Mutating a nanobody against a GATA-type domain

The target is a GATA-type domain-containing protein from Cystobacterineae: MPIDAYDDDDVREKDRSGRGPTDFDCPSCNANNPTESPLKDRDEVLCNYCGSHYQVRMSDEGRVKFREL

The starting nanobody, numbered sequentially along its chain, is: QVQLVESGGGLVQPGGSLRLSCAASGSDVAYSNNGWYRQAPGKQRELVAHINIFGILYYADSVKGRFTISRDNAKNTVYLQMNSLKPEDTAVYYCNERRRDDDYYDPYVGVFYYSWGQGTQVTVSS

Predicted complex (target, then binder):
């Protein structure tokens, strides 16, 4: 049974002293939103300006993605 | 690829001023969201100032009224003007670029590529 298509969420916390970023830019209105703790993969975030709700997906390749909830 | 080079850090007395520069190559600062972050030893990296592609600004409460972020598209450079410096501003300062991917594939409504500089030390000696 091949496992080459399994869910490879290669989300690895970058081992930096700062962990993930403590803010995000809203993909709808582009407003900057500080967060109370470093952003982590699969966090759910709310834009304080437009009210849109997202799930965040992060990769160690420096990519931050937003899925509308 | 994108490279960000910070400069302008150094040792300064309390009440002094410094201007940090973040020179970008491999990208166009006019089409990115840019920020300055800082990290003191043993502390989390924190957002200091941010400017988005529309020129909308954000400042951490601890720096409001003292720090100004700006962008010079002709020089492809982002600045942080730091006035009235305090010992608690001592940290390594990093610039960050977040460039939007134009990819429209579901299920994502937005994808950003983050790039970081190597940092510049600011020391405010009391």
């Amino acid at each position: 049974m091949p496992i080459d298509a399994y869910d490879d969420d290669d989300v690895r916390e970058k081992d930096r002293s700062g962990r993930g970023p403590t803010d995000f830019d809203c993909p709808s209105c582009n407003a900057n939103n500080p967060t109370e703790s470093p952003l982590k993969d699969r966090d759910e975030v709310l834009c304080n300006y437009c009210g849109s709700h997202y799930q965040v997906r992060m990769s160690d390749e420096g990519r931050v993605k937003f899925r509308e909830l | 690829q994108v490279q960000l080079v910070e400069s302008g850090g150094g040792l300064v007395q309390p009440g002094g001023s410094l201007r940090l520069s973040c020179a970008a190559s491999g990208s166009d600062v006019a089409y990115s969201n840019n920020g300055w972050y800082r990290q003191a030893p043993g502390k989390q990296r924190e957002l200091v100032a941010h400017i988005n592609i529309f020129g909308i600004l954000y400042y951490a409460d601890s720096v409001k009224g003292r720090f100004t972020i700006s962008r010079d598209n002709a020089k492809n450079t982002v600045y942080l003007q730091m006035n009235s410096l305090k010992p608690e501003d001592t940290a390594v300062y990093y610039c960050n670029e977040r460039r939007r991917d134009d990819d429209y594939y579901d299920p994502y409504v937005g994808v950003f590529y983050y790039s970081w500089g190597q940092g510049t030390q600011v020391t405010v000696s009391s």

All structures and binding outcomes here come from computer prediction, not from measurement.

The first mutant puts tyrosine in place of Asn52 in CDR2, phenylalanine in place of Arg100 and valine in place of Tyr114, both in CDR3. It scores far below the starting design, which remains the reference for comparison. Originally, Asn52 and Arg100 hydrogen-bond to the target's backbone at Asn30 and Pro27, while Tyr114 rests on the target's Pro21 and Val64 and pairs its backbone with Gly62. The mutant has no reliable pose, so the loss cannot be traced to any one site.

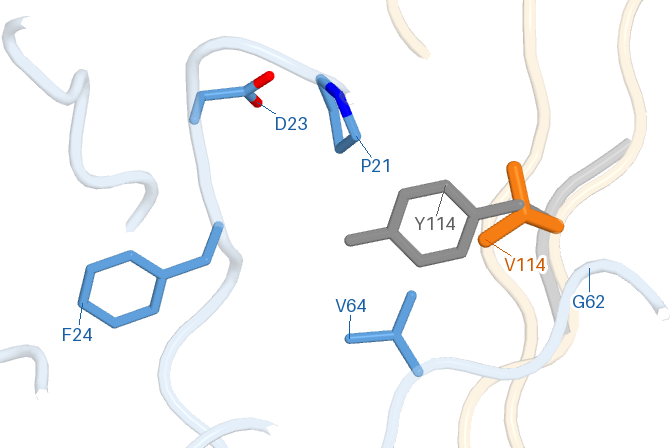
Valine in place of Tyr114, overlaid on the earlier pose near target Pro21, Gly62 and Val64, with the old side chain gray, the new one orange and the target blue. Throughout, dashed lines are the polar contacts of just the one model drawn; the discussion ignores those that don't recur across predictions.

Lysine in place of Arg98, leucine in place of Arg100 and arginine in place of Pro107, all in CDR3, score level with the reference and are not kept. Arg98 forms salt bridges with the target's Asp23 and Asp25; lysine keeps the Asp23 bridge but merely touches Asp25. Leu100 trades a hydrogen bond for packing against target Pro27, and Arg107 brings a like charge close to target Arg67. New contacts elsewhere may offset these apparent costs.

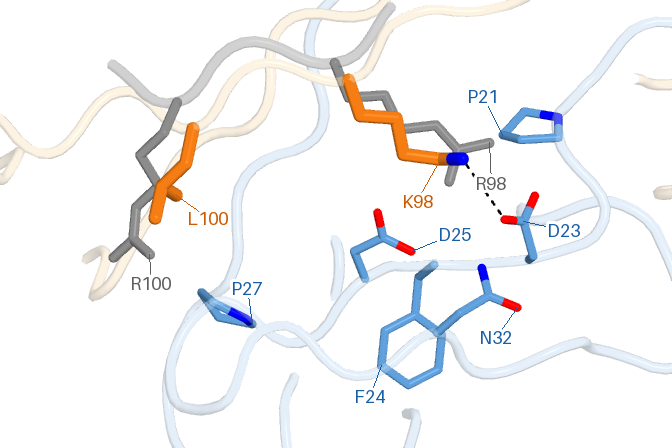
Lysine in place of Arg98 and leucine in place of Arg100, with target Asp23, Asp25 and Pro27.

With tryptophan in place of Tyr58 in CDR2, and threonine in place of Val111 and asparagine in place of Tyr114 in CDR3, the result is a large predicted loss. In the reference, Tyr58 lies against the target's Pro34 and Val111 against its Arg63 and Lys65. Making positions 111 and 114 more polar could weaken the loop's packing, but no dependable pose emerges to confirm it.

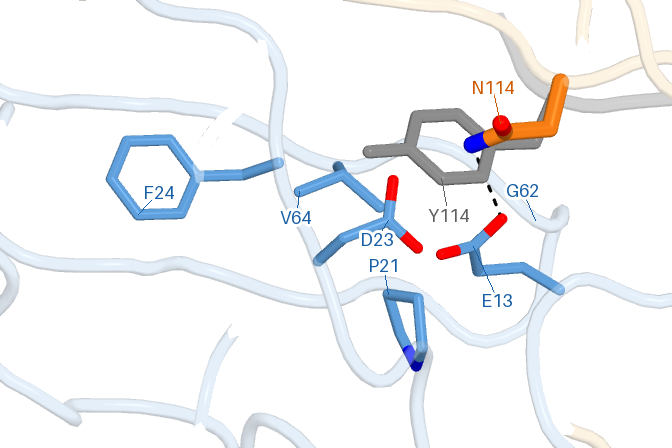
Asparagine in place of Tyr114, near target Pro21, Gly62 and Val64.

Tyrosine in place of Arg100, on its own, is favored by the calculation and becomes the reference. The arginine's hydrogen bond to the backbone of target Pro27 disappears, and the ring only grazes that residue. Meanwhile, in CDR2, His50 gains a hydrogen bond to target Asn32 and Ile53 settles against target Asn30. The benefit may be indirect, since the tyrosine's own contacts do not explain it.

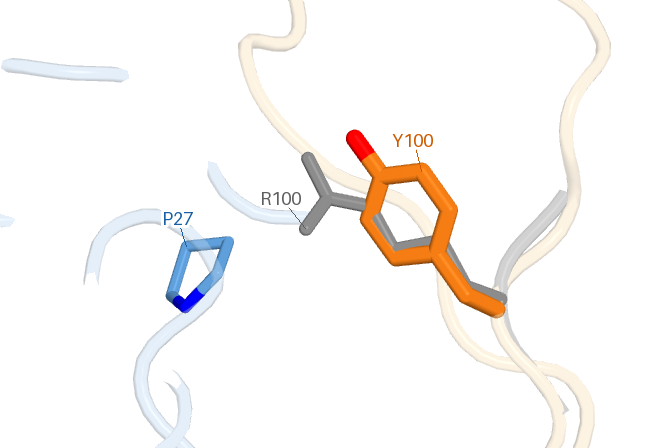
Tyrosine in place of Arg100, beside target Pro27.

Next come three aromatic swaps in CDR3: phenylalanine in place of Tyr108, tryptophan in place of Phe112 and phenylalanine in place of Tyr113. Together they are predicted to destabilize the complex severely. In the reference, Tyr108 covers the target's Arg57, Lys65, Phe66 and Arg67, Phe112 sits among its Asp25, Pro27 and Phe66, and Tyr113 leans on its Arg63. Tryptophan may be too bulky for its site, though the mutant cannot be placed with confidence and any of the changes could contribute.

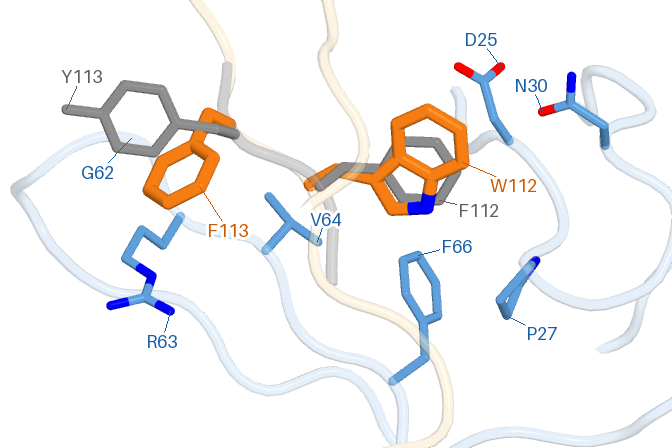
Tryptophan in place of Phe112 and phenylalanine in place of Tyr113, with target Asp25, Pro27, Arg63 and Phe66.

Alanine in place of Asp101, serine in place of Pro107 and tryptophan in place of Tyr108, again in CDR3, score below the reference. Position 101 loses its faint contact with target Arg63, Ser107 sits closer against target Arg67, and Trp108 covers the same residues as the tyrosine. These contacts offer little explanation, although removing an acid near an arginine and freeing a rigid proline are both possible costs.

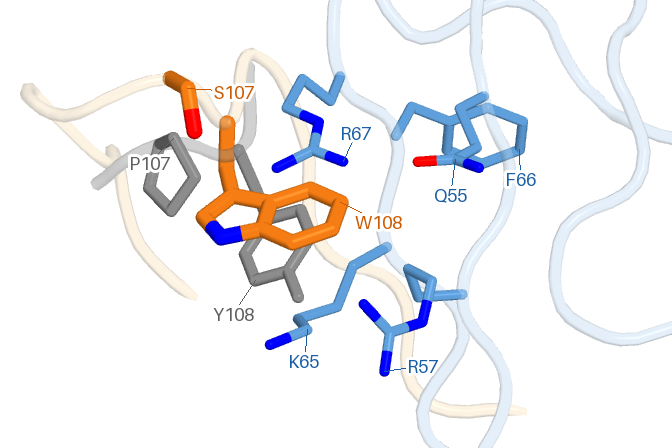
Tryptophan in place of Tyr108 and serine in place of Pro107, with target Arg57, Lys65, Phe66 and Arg67.

The calculation strongly disfavors serine in place of Arg98 combined with tryptophan in place of Tyr108 and glutamate in place of Tyr114. It finds no convincing pose. Serine is too short and lacks the charge to replace the arginine's salt bridges with target Asp23 and Asp25, and glutamate would bring a charge to the target's nonpolar Pro21 and Val64. Trp108 still allowed a pose in the previous mutant, so suspicion falls mainly on the other two.

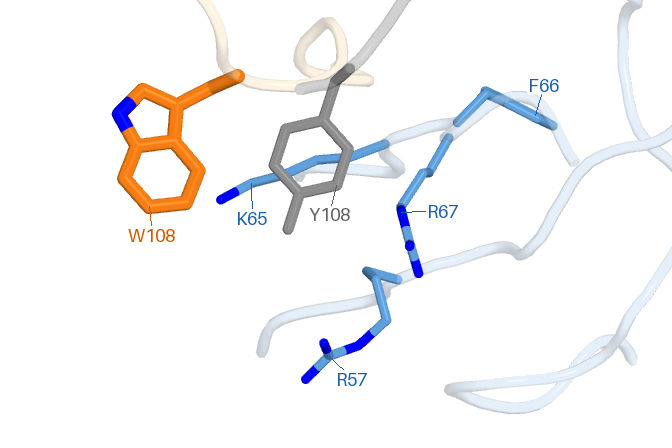
Tryptophan in place of Tyr108, overlaid on the earlier pose beside target Arg57, Lys65, Phe66 and Arg67.

Isoleucine in place of Tyr113 leaves the prediction essentially unchanged, and the reference stays. Where the ring lay against target Arg63, isoleucine only brushes that residue and Gly62. The binder's framework Arg45 also comes near the like charge of target Arg19. An aromatic ring seems dispensable at 113.

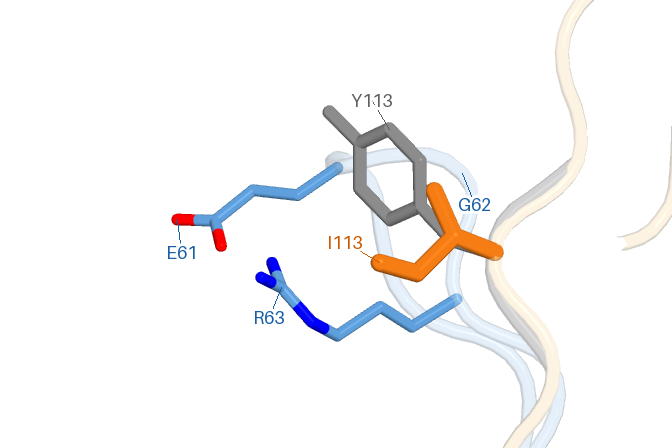
Isoleucine in place of Tyr113, with target Gly62 and Arg63.

A mutant with isoleucine in place of Asn33 in CDR1, phenylalanine in place of Tyr108 and leucine in place of Phe112 scores far below the reference. Asn33 hydrogen-bonds to the target's Asp25 and Asn30, which an isoleucine side chain cannot do, and leucine offers less surface than the ring at 112. Both are plausible costs, but the pose is too uncertain to separate them from the missing hydroxyl at 108.

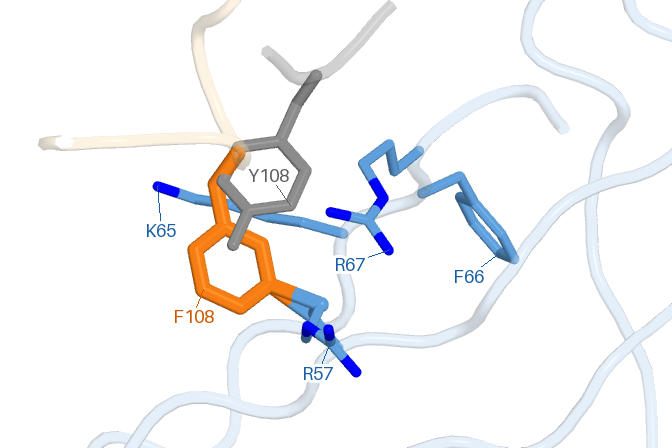
Phenylalanine in place of Tyr108, with target Arg57, Lys65, Phe66 and Arg67.

Leucine in place of Arg98, phenylalanine in place of Tyr100 and proline in place of Phe112 bring a steep predicted loss, with no trustworthy pose. Tyr100 has little contact to lose. Leucine, however, cannot bridge to the target's aspartates, and proline lacks both the aromatic ring and the backbone NH, which probably disrupts the pairing of position 112 with target Val64.

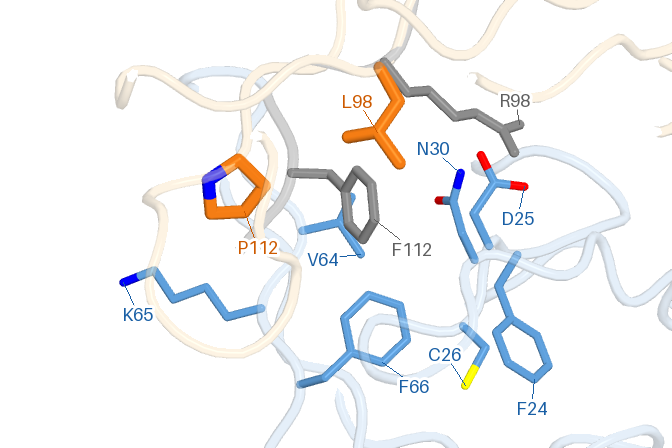
Proline in place of Phe112 and leucine in place of Arg98, overlaid on the earlier pose near target Asp25, Val64 and Phe66.

Aspartate in place of Pro107, alone, is predicted to destabilize the complex. The proline only skims target Arg67, whereas aspartate forms a salt bridge with it, and the binder's Tyr108 gains a hydrogen bond to the same arginine. Nearby, the binder's Val109 shifts from target Glu68 toward Pro27. The contacts do not account for the drop, and they show that an added salt bridge need not improve a design.

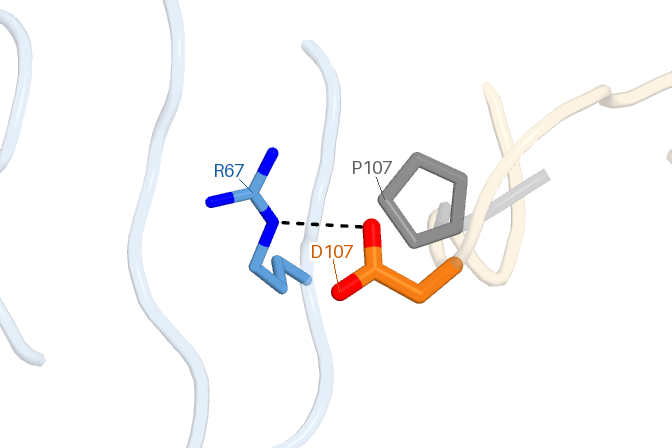
Aspartate in place of Pro107, beside target Arg67.

Histidine in place of Asn34 in CDR1, together with aspartate in place of Pro107 and isoleucine in place of Tyr113, gives a predicted gain, and all three carry into the new reference. Neither residue at 34 contacts the target steadily. Asp107 now just skims target Phe66 and Arg67, and Ile113 lies against Arg63 as the tyrosine did. The binder's Tyr105 and Tyr108 gain hydrogen bonds to target Arg63 and Arg67, respectively. Since neither CDR3 mutation helped alone, the gain presumably comes from His34 or from the combination.

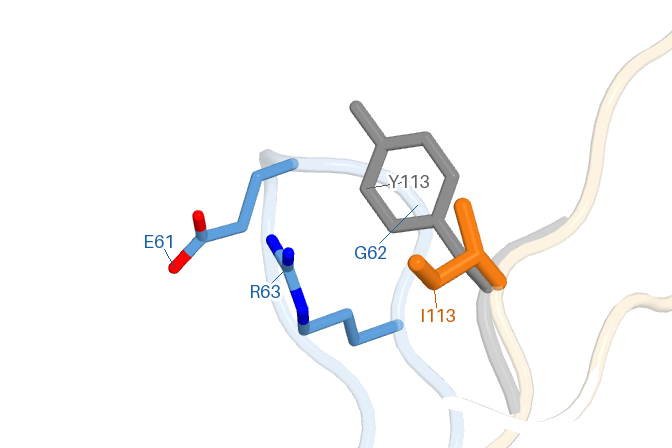
Isoleucine in place of Tyr113, near target Glu61, Gly62 and Arg63.

Methionine in place of Asn33, glutamate in place of Val111 and phenylalanine in place of Tyr114 are heavily disfavored. Glu111 adds a salt bridge to target Arg63, and Phe114 keeps its backbone pairing while extending to target Gly20 and Met58. But Met33 loses the hydrogen bonds to target Asp25 and Asn30, and CDR2 lets go of the same residues: His50 loses its bond to Asp25, and Asn52 and Phe54 leave Asn30. Losing this polar network likely outweighs the additions.

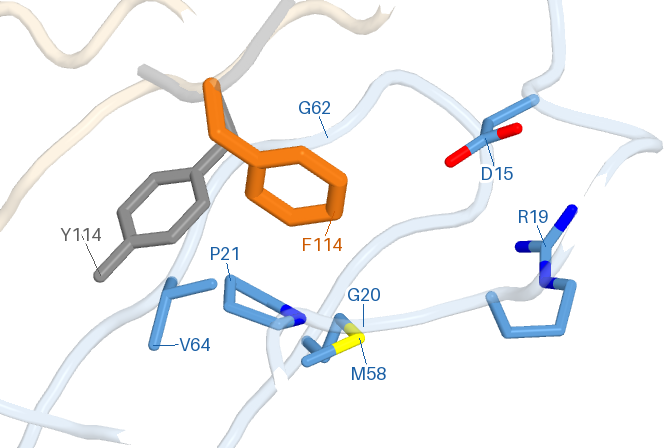
Phenylalanine in place of Tyr114, with the old binder overlaid on the new pose, near target Gly20, Pro21, Met58 and Val64.

Tyrosine in place of Phe54 and valine in place of Tyr58, both in CDR2, plus arginine in place of Tyr100, score above the reference and replace it. The binder's Tyr54 rests on target Asn30 as phenylalanine did, while Val58 gives up target Pro34 and lightly touches Asn32. Tyr100 had no steady contact by this point, and arginine restores the hydrogen bond to the target's Pro27 backbone. Framework Tyr37 and Trp116 now meet target Pro21 as Tyr114 leaves it. No single mutation can take the credit, and the best residue at 100 may depend on its surroundings.

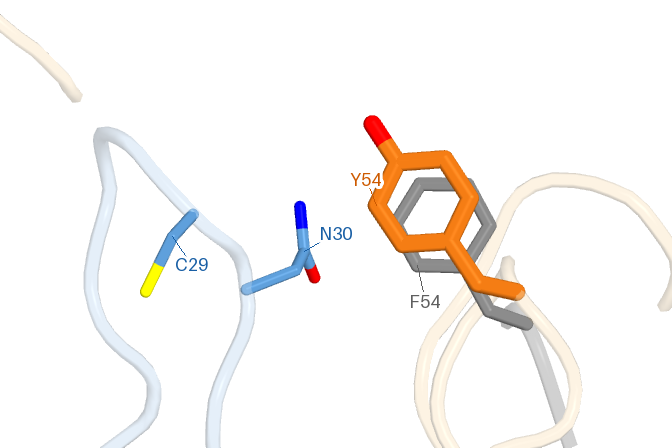
Tyrosine in place of Phe54, with target Cys29 and Asn30.

Proline in place of Val109 in CDR3 is a predicted loss. Valine nestles against the target's Tyr54, Phe66 and Glu68 and makes a backbone hydrogen bond with Phe66. Proline loses that bond and only grazes target residues Phe66 through Glu68, probably because it has no backbone NH to offer the strand.

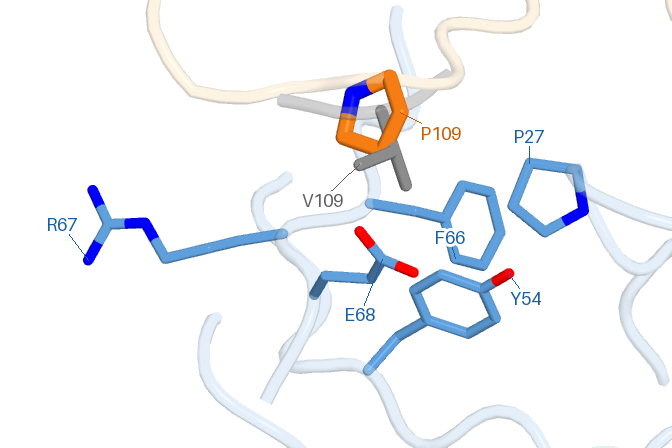
Proline in place of Val109, with target Tyr54, Phe66, Arg67 and Glu68.

Leucine in place of Phe112, this time alone, scores below the reference. It keeps the backbone bond to target Val64 and the contact with Phe66, but no longer reaches Asp25 or Pro27. The ring's value appears to lie in spanning these two parts of the target.

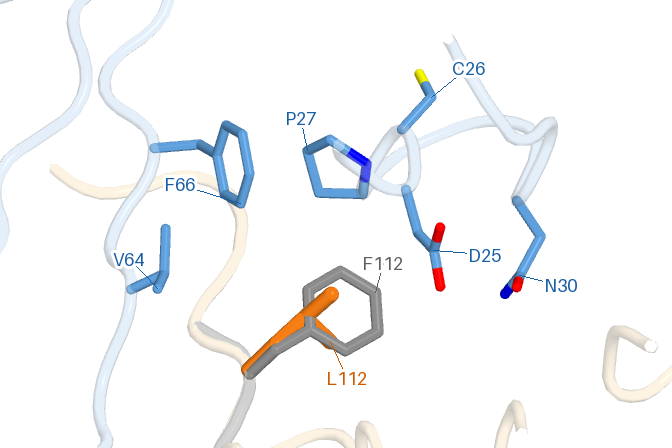
Leucine in place of Phe112, with target Asp25, Pro27, Val64 and Phe66.

Valine in place of Ile113 makes no appreciable difference to the calculation and is not kept. Both side chains lie against target Arg63, so the extra carbon of isoleucine seems to add little.

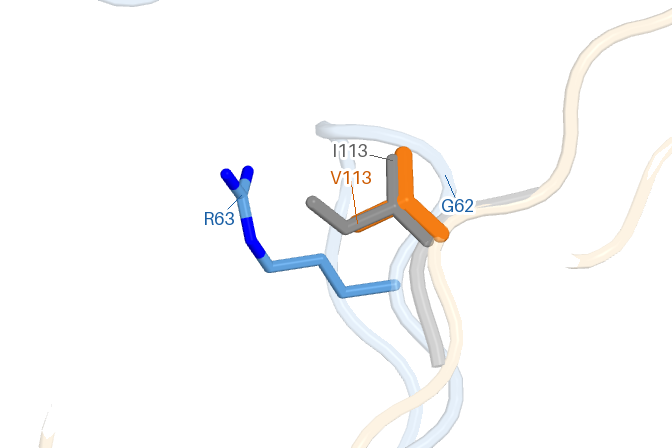
Valine in place of Ile113, beside target Gly62 and Arg63.

The best design is therefore the reference carrying His34, Tyr54, Val58, Asp107 and Ile113, with the original Arg100 restored. It scores far above the start, and its interface is predicted with confidence.

Its sequence is: QVQLVESGGGLVQPGGSLRLSCAASGSDVAYSNHGWYRQAPGKQRELVAHINIYGILVYADSVKGRFTISRDNAKNTVYLQMNSLKPEDTAVYYCNERRRDDDYYDDYVGVFIYSWGQGTQVTVSS

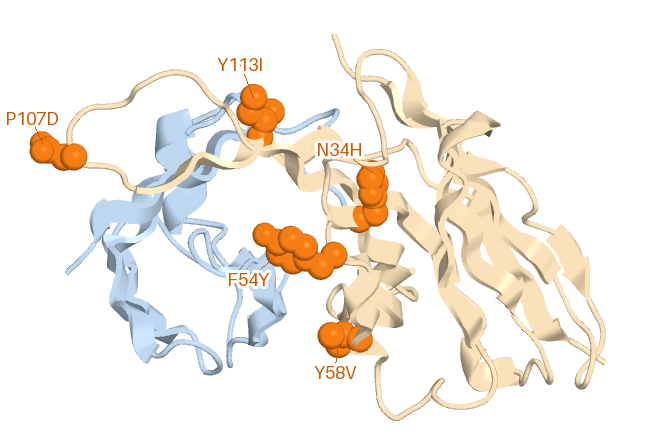
The final complex, with the target pale blue, the binder pale orange and the side chains that differ from the start as orange spheres.

Against this target, the predictions favor a CDR3 that runs along the strand from Gly62 to Glu68, pairing its backbone through binder positions 109, 110, 112 and 114. They favor valine over proline at 109 and phenylalanine over leucine at 112, the clearest lessons because each was tested alone. Tyrosine at 108 and 114 and valine at 111 also look worth keeping, though they were changed only in groups.

On the target's Asp23, Asp25 and Asn30, the predictions favor polar partners: a positive charge at binder position 98, asparagine at 33, and hydrogen bonds from Tyr37, His50 and Asn52. There is more freedom at 100, and 113 accepts tyrosine, isoleucine or valine. What they suggest avoiding is proline in the paired stretch, nonpolar residues at 33 or 98, and counting on a new salt bridge to the target's arginines to improve binding by itself.